Q: What is the target, and where does the binder sit?

A: It is the PTS transporter subunit EIIB of Pseudostreptobacillus hongkongensis, or possibly one domain of it. The site spans acidic strands and loops, beside helices bearing lysine and methionine. Every structure and binding outcome here comes from prediction, with nothing measured.

Q: The target sequence is: MAMFMSDEARALLIYEGIGKKENVDSLENCSTRIRVGVNNLDIINRNLLLEAGAKDIVIVGEDGVQIVMGNKTVPVMEELKKIMK

The starting antibody Fv is: VH: DVQLQESGPSLVKPSQTLSLTCSVTGDSITNRKWSWIRKFPGNRLEYMGYVGLGGDAYYNPSLKSRISITRDTSKNQYYLDLNSVTTEDTATYYCANYRGEYWGQGTLVTVSA VL: DIVLTQSPATLSVTPGNSVSLSCRASQSVGTKLHWYQQKSHESPRLLIKAASTRMSGIPSRFSGSGSGTDFTLSINSVETEDFGMYFCQQSENLPLTFGGGTKLEIK

Folding the sequences together gives this model.
Amino acid sequence: MAMFMSDEARALLIYEGIGKKENVDSLENCSTRIRVGVNNLDIINRNLLLEAGAKDIVIVGEDGVQIVMGNKTVPVMEELKKIMK
Amino acid sequence: DVQLQESGPSLVKPSQTLSLTCSVTGDSITNRKWSWIRKFPGNRLEYMGYVGLGGDAYYNPSLKSRISITRDTSKNQYYLDLNSVTTEDTATYYCANYRGEYWGQGTLVTVSA
Amino acid sequence: DIVLTQSPATLSVTPGNSVSLSCRASQSVGTKLHWYQQKSHESPRLLIKAASTRMSGIPSRFSGSGSGTDFTLSINSVETEDFGMYFCQQSENLPLTFGGGTKLEIK
Repeated sequence: MAMFMSDEARALLIYEGIGKKENVDSLENCSTRIRVGVNNLDIINRNLLLEAGAKDIVIVGEDGVQIVMGNKTVPVMEELKKIMK
Repeated sequence: DVQLQESGPSLVKPSQTLSLTCSVTGDSITNRKWSWIRKFPGNRLEYMGYVGLGGDAYYNPSLKSRISITRDTSKNQYYLDLNSVTTEDTATYYCANYRGEYWGQGTLVTVSA
Repeated sequence: DIVLTQSPATLSVTPGNSVSLSCRASQSVGTKLHWYQQKSHESPRLLIKAASTRMSGIPSRFSGSGSGTDFTLSINSVETEDFGMYFCQQSENLPLTFGGGTKLEIK
């Protein structure tokens, strides 16, 4: 449980860390990064994203966040998309 | 890259429903909020509403119950329905993503008897 | 609704000269103010987002400034391809709203 984290659990942490669906204008990925367009950068919770397994968090301009997830990107994004429904 | 294209009739009679389709290529419509915007004669732009990443919609209160924005993820298309049109609804209609980064070419819809 | 007031309505300029376009909001929009260009028979094109961030591919002669209620789009050394309509748009509150536009035309 606590020592192992599922892709669903990671996605829940990311969902909270990016400010939930209300703060998300766009959500896409490449093979190694989740790319989020956000309404408000101030509410991004960096600690939750790191807890989710982010290797790095890149702020892009005033409205973008890239979450570097490496090979976990695609499975975590699949779970995140379910949460966004 | 990401491309949007509006399609639908160019002439609609008063009291009918104006129905438009936006076809999106180069991105999944589940990845963004997608908007409808119209431009009236005289260069006034009006934001009409969007369909969200999960399929929920927002409508400009000025259009109230006349507007519906929906999507079909299997066709990668989203739609505008505007009910009970009058000549005041004559405008060029655009589809665009919410952030305004990608726009369709626009389609002129004339409402005339 | 947040009202955006653009001035002047029409701006006549000789190519090579510089101009400034004004957008004023009825209440603060922070930096969530964006600038679009629309040439004849074209769709709007996002030039500047978030008051001052130039979009990729937009020439450096375009710049934006301001915050709160007062915003400016500056075009240094206007070129012939710059003529057309310019709109500001706010994204602080829904519904999103646009200014009435400034027509940039050849003097």

How are residues named?

A: Numbering is sequential along each chain. Antibody residues are marked heavy or light, and unmarked ones are the target's. The parent sequence is the best design so far.

Q: The first design has heavy Y98→R, heavy R99→S and light T31→K. In CDR-H3, the tyrosine rests on D25, while the arginine forms salt bridges with D25 and D63 and hydrogen-bonds to the V38 and D63 backbones. The threonine hydrogen-bonds to E62. What happens?

A: The combination is predicted to be strongly deleterious. No reliable binding position emerges. Losing the arginine's charge and reach is a plausible cause, though no mutation is isolated.

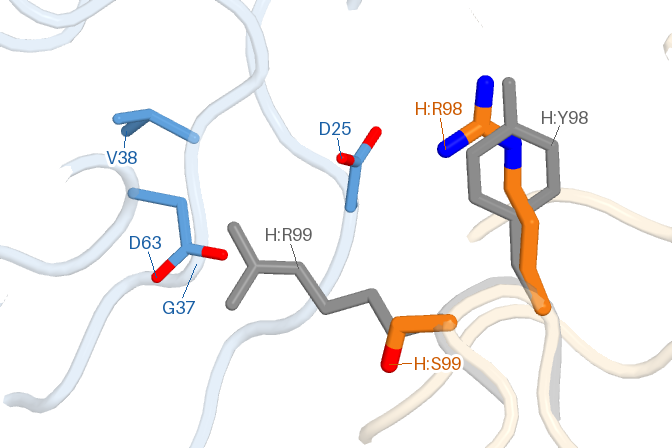
Heavy R99→S and Y98→R on the parent pose near target D25, G37, V38 and D63, with old side chains gray, new ones orange and target residues blue. The close-ups each come from a single predicted structure, whose polar contacts are dashed; the description keeps to bonds found in a majority of the models.

Q: What about heavy G54→N with heavy Y98→M? The CDR-H2 glycine grazes M84 and K85, and the tyrosine contacts D25.

A: This design is much less likely to bind, by the model, and its placement is uncertain. The loop may need glycine's flexibility, or methionine may replace the ring poorly.

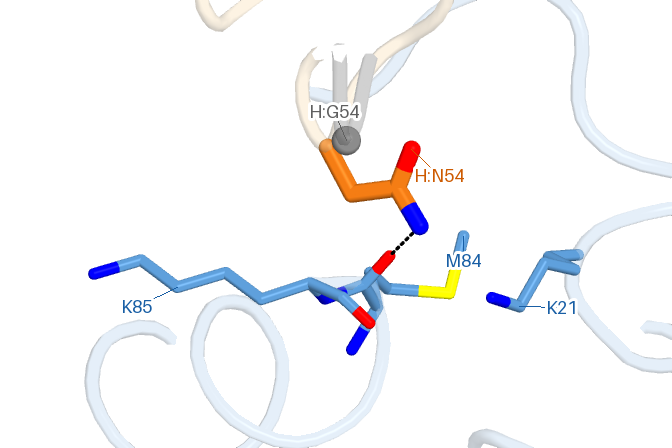
Heavy G54→N near target K21, M84 and K85.

Q: And heavy N31→D, K33→F and R99→W? In CDR-H1, the asparagine pairs backbones with L27 and hydrogen-bonds to K81. The lysine pairs backbones with D25 and, like the arginine, salt-bridges to it.

A: These are predicted to weaken binding greatly. The complex is poorly defined, probably because removing positive charges and adding an acid suits this acidic surface badly.

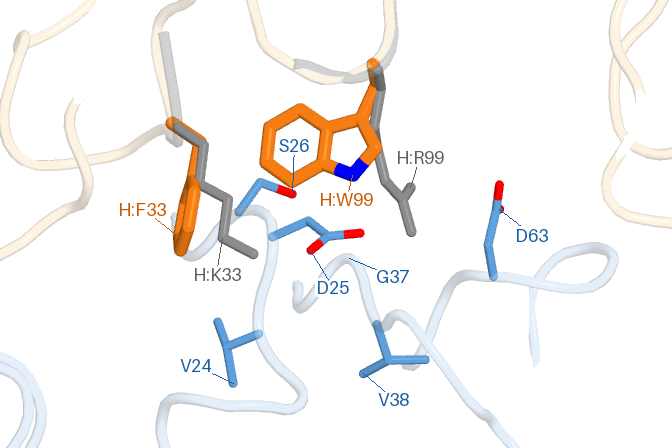
Heavy R99→W and K33→F on the parent pose near target D25, S26 and D63.

Q: Heavy R32 lies against S26 and salt-bridges to E28. How does heavy R32→K fare with heavy Y98→T, at the D25 contact?

A: The pair is computed to be highly unfavorable, with no dependable pose. Lysine keeps the charge, so arginine's shape or tyrosine's bulk may be what is missed.

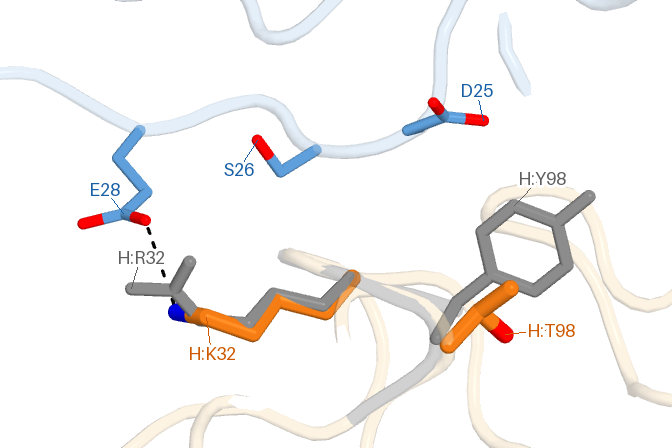
Heavy R32→K and Y98→T near target D25, S26 and E28.

Q: Suppose heavy R99→D replaces the partner of D25 and D63, while light S91→R changes a CDR-L3 residue that brushes N39?

A: Binding is predicted to weaken sharply, and the antibody cannot be placed with confidence. Aspartate would likely repel the acids that arginine attracts.

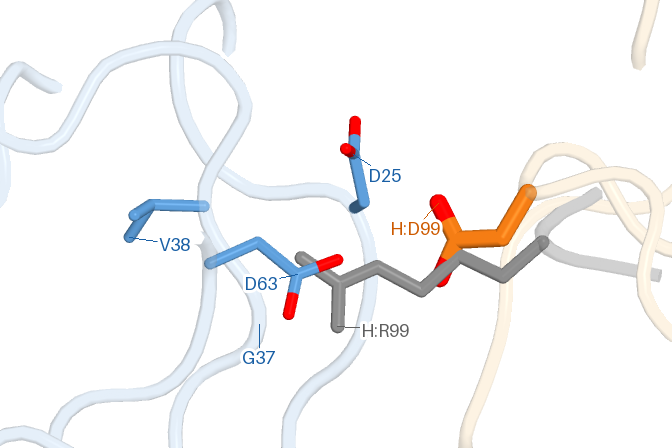
Heavy R99→D near target D25, G37, V38 and D63.

Q: Heavy L53 nestles against S26, L27 and M84. What of heavy L53→S, with heavy Y98→F beside D25?

A: The model makes this design far less likely to bind and settles on no clear arrangement. Serine presumably gives up hydrophobic contact, although the lost tyrosine hydroxyl could also matter.

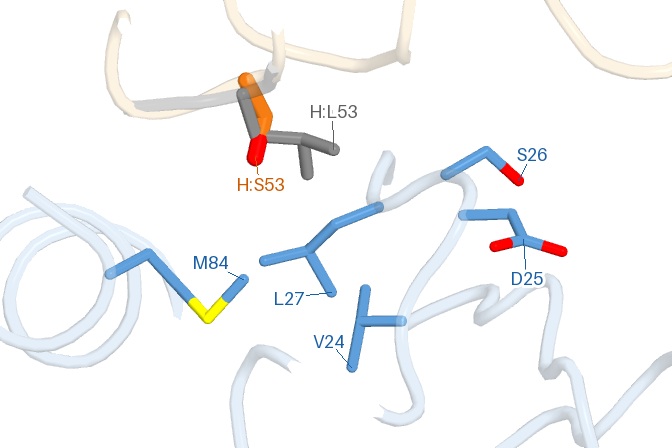
Heavy L53→S on the parent pose near target S26, L27 and M84.

Q: How about heavy G54→L, heavy R99→Y and light A50→R? The glycine skims M84 and K85, the arginine bridges D25 and D63, and the CDR-L2 alanine touches E62.

A: Together they are predicted to be very deleterious. With no trustworthy pose, the cause is uncertain, but tyrosine cannot supply arginine's salt bridges, and the other substitutions may crowd the site.

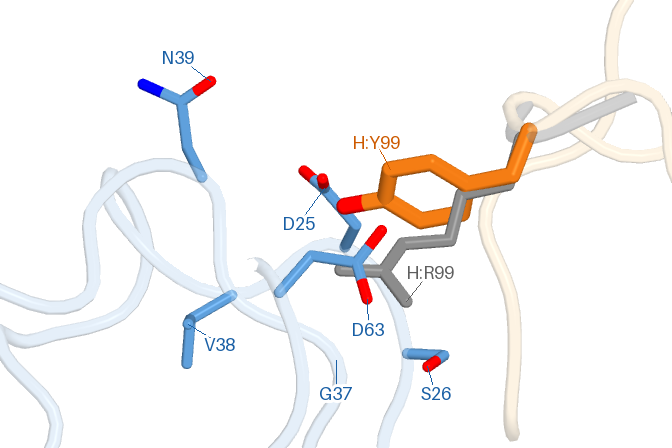
Heavy R99→Y on the parent pose near target D25, G37, V38 and D63.

Q: Consider heavy W34→R, heavy G52→S and light E92→R, in CDR-H1, CDR-H2 and CDR-L3. None of the old residues touches the target consistently.

A: This set is predicted to be beneficial, and all three mutations enter the parent sequence. The new residues make no lasting contact either, so contacts do not explain the gain. Added positive charge might complement the acidic site, or the loops might be better supported.

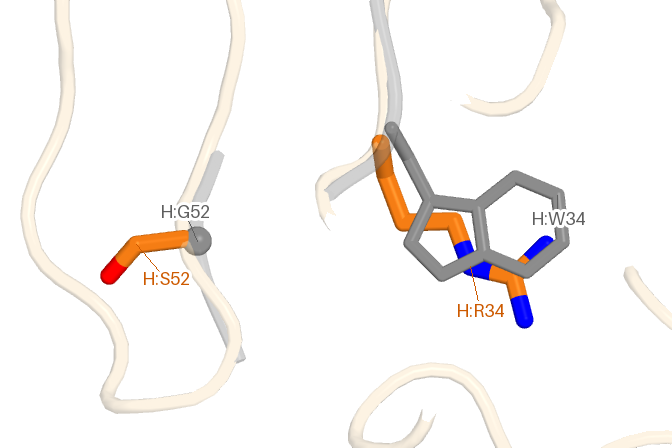
Heavy W34→R and G52→S, with no target residue near enough to draw.

Q: From that parent, what do heavy R32→K, heavy S52→G and light T31→S do? The arginine meets S26 and E28, the serine has no steady partner, and the threonine hydrogen-bonds to E62.

A: They are computed to be strongly unfavorable. Lysine retains the S26 contact and E28 salt bridge, but light S31 only grazes E62, and heavy T30 loses its hydrogen bond to K81. Those losses may contribute, as may the return to glycine.

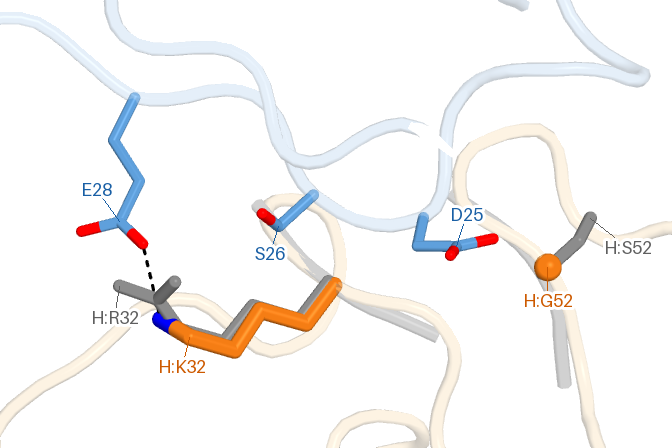
Heavy R32→K and S52→G near target D25, S26 and E28.

Q: And heavy N31→S, G54→E and R99→Y? Here the asparagine engages L27 and K81, the glycine brushes M84 and K85, and the arginine touches D25 and G37 and salt-bridges to D63.

A: Binding becomes much less likely, by the model, and no convincing complex forms. Removing a positive charge while adding a negative one probably works against this site.

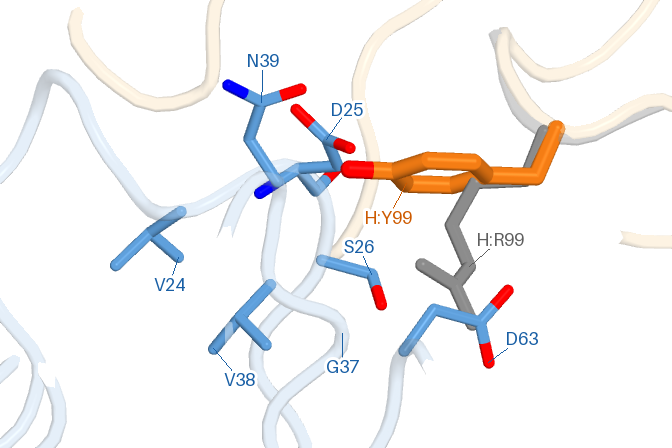
Heavy R99→Y on the parent pose near target D25, G37, N39 and D63.

Q: What if heavy R34→W and S52→G restore the starting residues at positions without steady target contact?

A: That is predicted to be deleterious. The restored residues also lack steady contacts, leaving the mechanism open. Since light R92 stays, at least one of heavy R34 and heavy S52 appears to help.

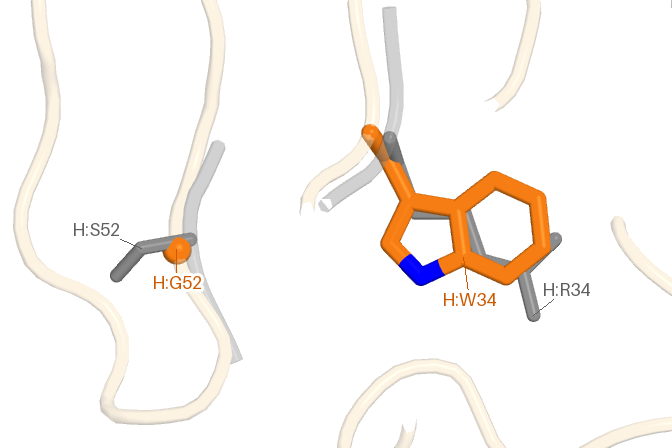
Heavy R34→W and S52→G, with no target residue near enough to draw.

Q: How do heavy L53→I and light A50→S compare with the parent, where the leucine contacts S26 and M84 and the alanine contacts E62?

A: They are predicted to strengthen binding, and both join the parent sequence. Isoleucine keeps those contacts and adds V24, serine still rests on E62, and heavy T30 gains a backbone hydrogen bond to K81. Isoleucine's branching may fit the patch more closely, but neither mutation can take sole credit.

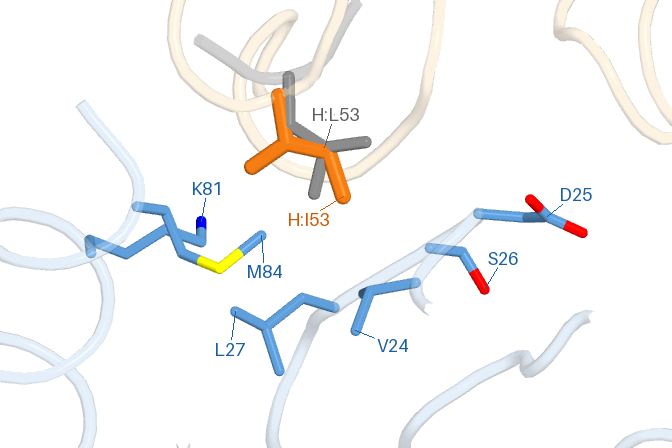
Heavy L53→I near target V24, S26, K81 and M84.

Q: What about heavy N31→H, R32→T and D56→Y? The asparagine engages L27, E28 and K81, the arginine meets S26 and E28, and the CDR-H2 aspartate just reaches K21.

A: This design is computed to be very unfavorable, and its pose is unresolved. Threonine cannot keep the E28 salt bridge, and histidine may disturb the neighboring hydrogen bonds.

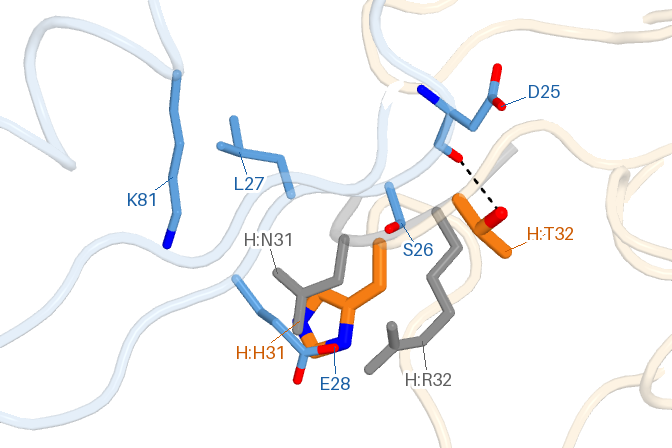
Heavy N31→H and R32→T near target S26, L27, E28 and K81.

Q: Take heavy N31→Y, I53→R and R99→E. These replace the asparagine at L27 and K81, the isoleucine at V24, S26 and M84, and the arginine between D25 and D63.

A: They are predicted to weaken binding severely, leaving no reliable placement. Likely liabilities include glutamate facing acids and a charge entering a partly hydrophobic patch.

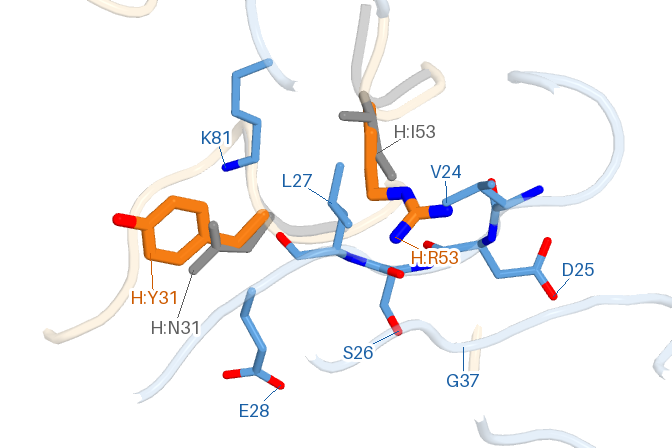
Heavy I53→R and N31→Y on the parent pose near target V24, S26, L27 and K81.

Q: What follows from heavy K33→A, heavy Y98→R and light S50→D? The lysine salt-bridges to D25, the tyrosine leans on it, and the serine touches E62.

A: The result is predicted to be strongly deleterious. Alanine keeps only the backbone bond to D25, while heavy R98 gains a D25 salt bridge and an N39 hydrogen bond. Light D50 sits close to E62 and D63, heavy T30 loses its K81 bonds, and heavy I53 trades S26 for L27. Repulsion and lost contacts seem to outweigh the new bridge.

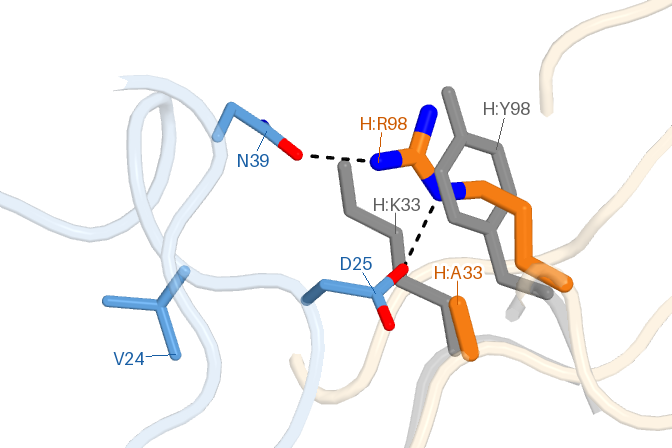
Heavy K33→A and Y98→R near target V24, D25 and N39.

Q: And heavy T30→R, heavy R32→M and light K49→R? The threonine hydrogen-bonds to K81, the arginine meets S26 and E28, and the framework lysine salt-bridges to D63.

A: By the model, this design is far less likely to bind. Light R49 keeps its bridge, but heavy R30 has no steady partner, and methionine retains only S26. Heavy N31 also loses its K81 bond, and heavy R99 its D25 bridge and G37 contact, suggesting that the disruption spreads.

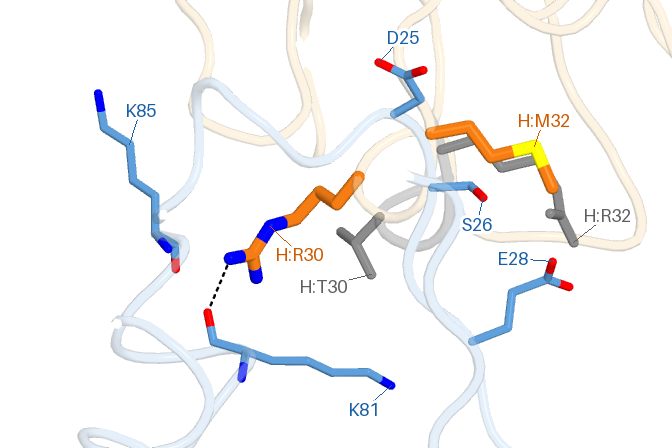
Heavy R32→M and T30→R near target S26, E28 and K81.

Q: Which design is best overall?

A: The one carrying heavy W34→R, G52→S and L53→I with light A50→S and E92→R. It is computed to be far more favorable than the start, with a confidently predicted interface.

Its sequence is: VH: DVQLQESGPSLVKPSQTLSLTCSVTGDSITNRKRSWIRKFPGNRLEYMGYVSIGGDAYYNPSLKSRISITRDTSKNQYYLDLNSVTTEDTATYYCANYRGEYWGQGTLVTVSA VL: DIVLTQSPATLSVTPGNSVSLSCRASQSVGTKLHWYQQKSHESPRLLIKSASTRMSGIPSRFSGSGSGTDFTLSINSVETEDFGMYFCQQSRNLPLTFGGGTKLEIK

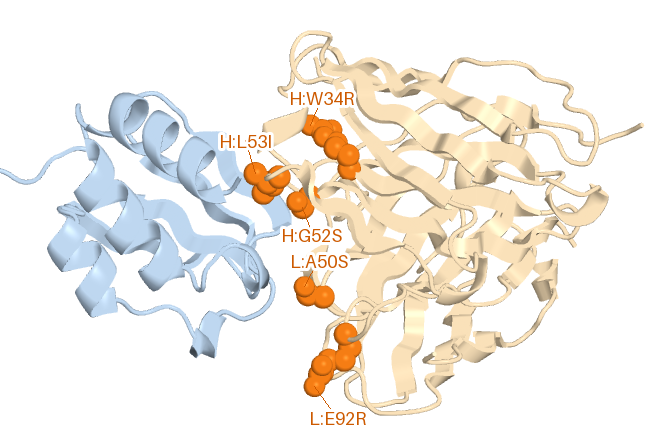
The whole final complex, with the target pale blue, the binder pale orange and side chains that differ from the start as orange spheres.

Q: What does this target want from a binder?

A: The predictions favor positive side chains facing its acids: heavy R99 at D25 and D63, heavy K33 at D25, heavy R32 at E28, and light K49 at D63. Heavy N31 and heavy K33 pair backbones with the target strand. Small polar residues supply hydrogen bonds, heavy T30 and heavy N31 to K81 and light T31 to E62, while light K32 bonds to N39.

They also favor a branched hydrophobic residue at heavy 53 against V24 and M84, tyrosine at heavy 98, and a small uncharged residue at light 50. Heavy R34, heavy S52 and light R92 are favored as a group despite lacking steady contacts.

Designs that put acids beside D25, E62 or D63, remove salt bridges or disturb the K81 bonds fare poorly in the predictions. Because the mutations all come in combinations, each single-position preference remains an inference.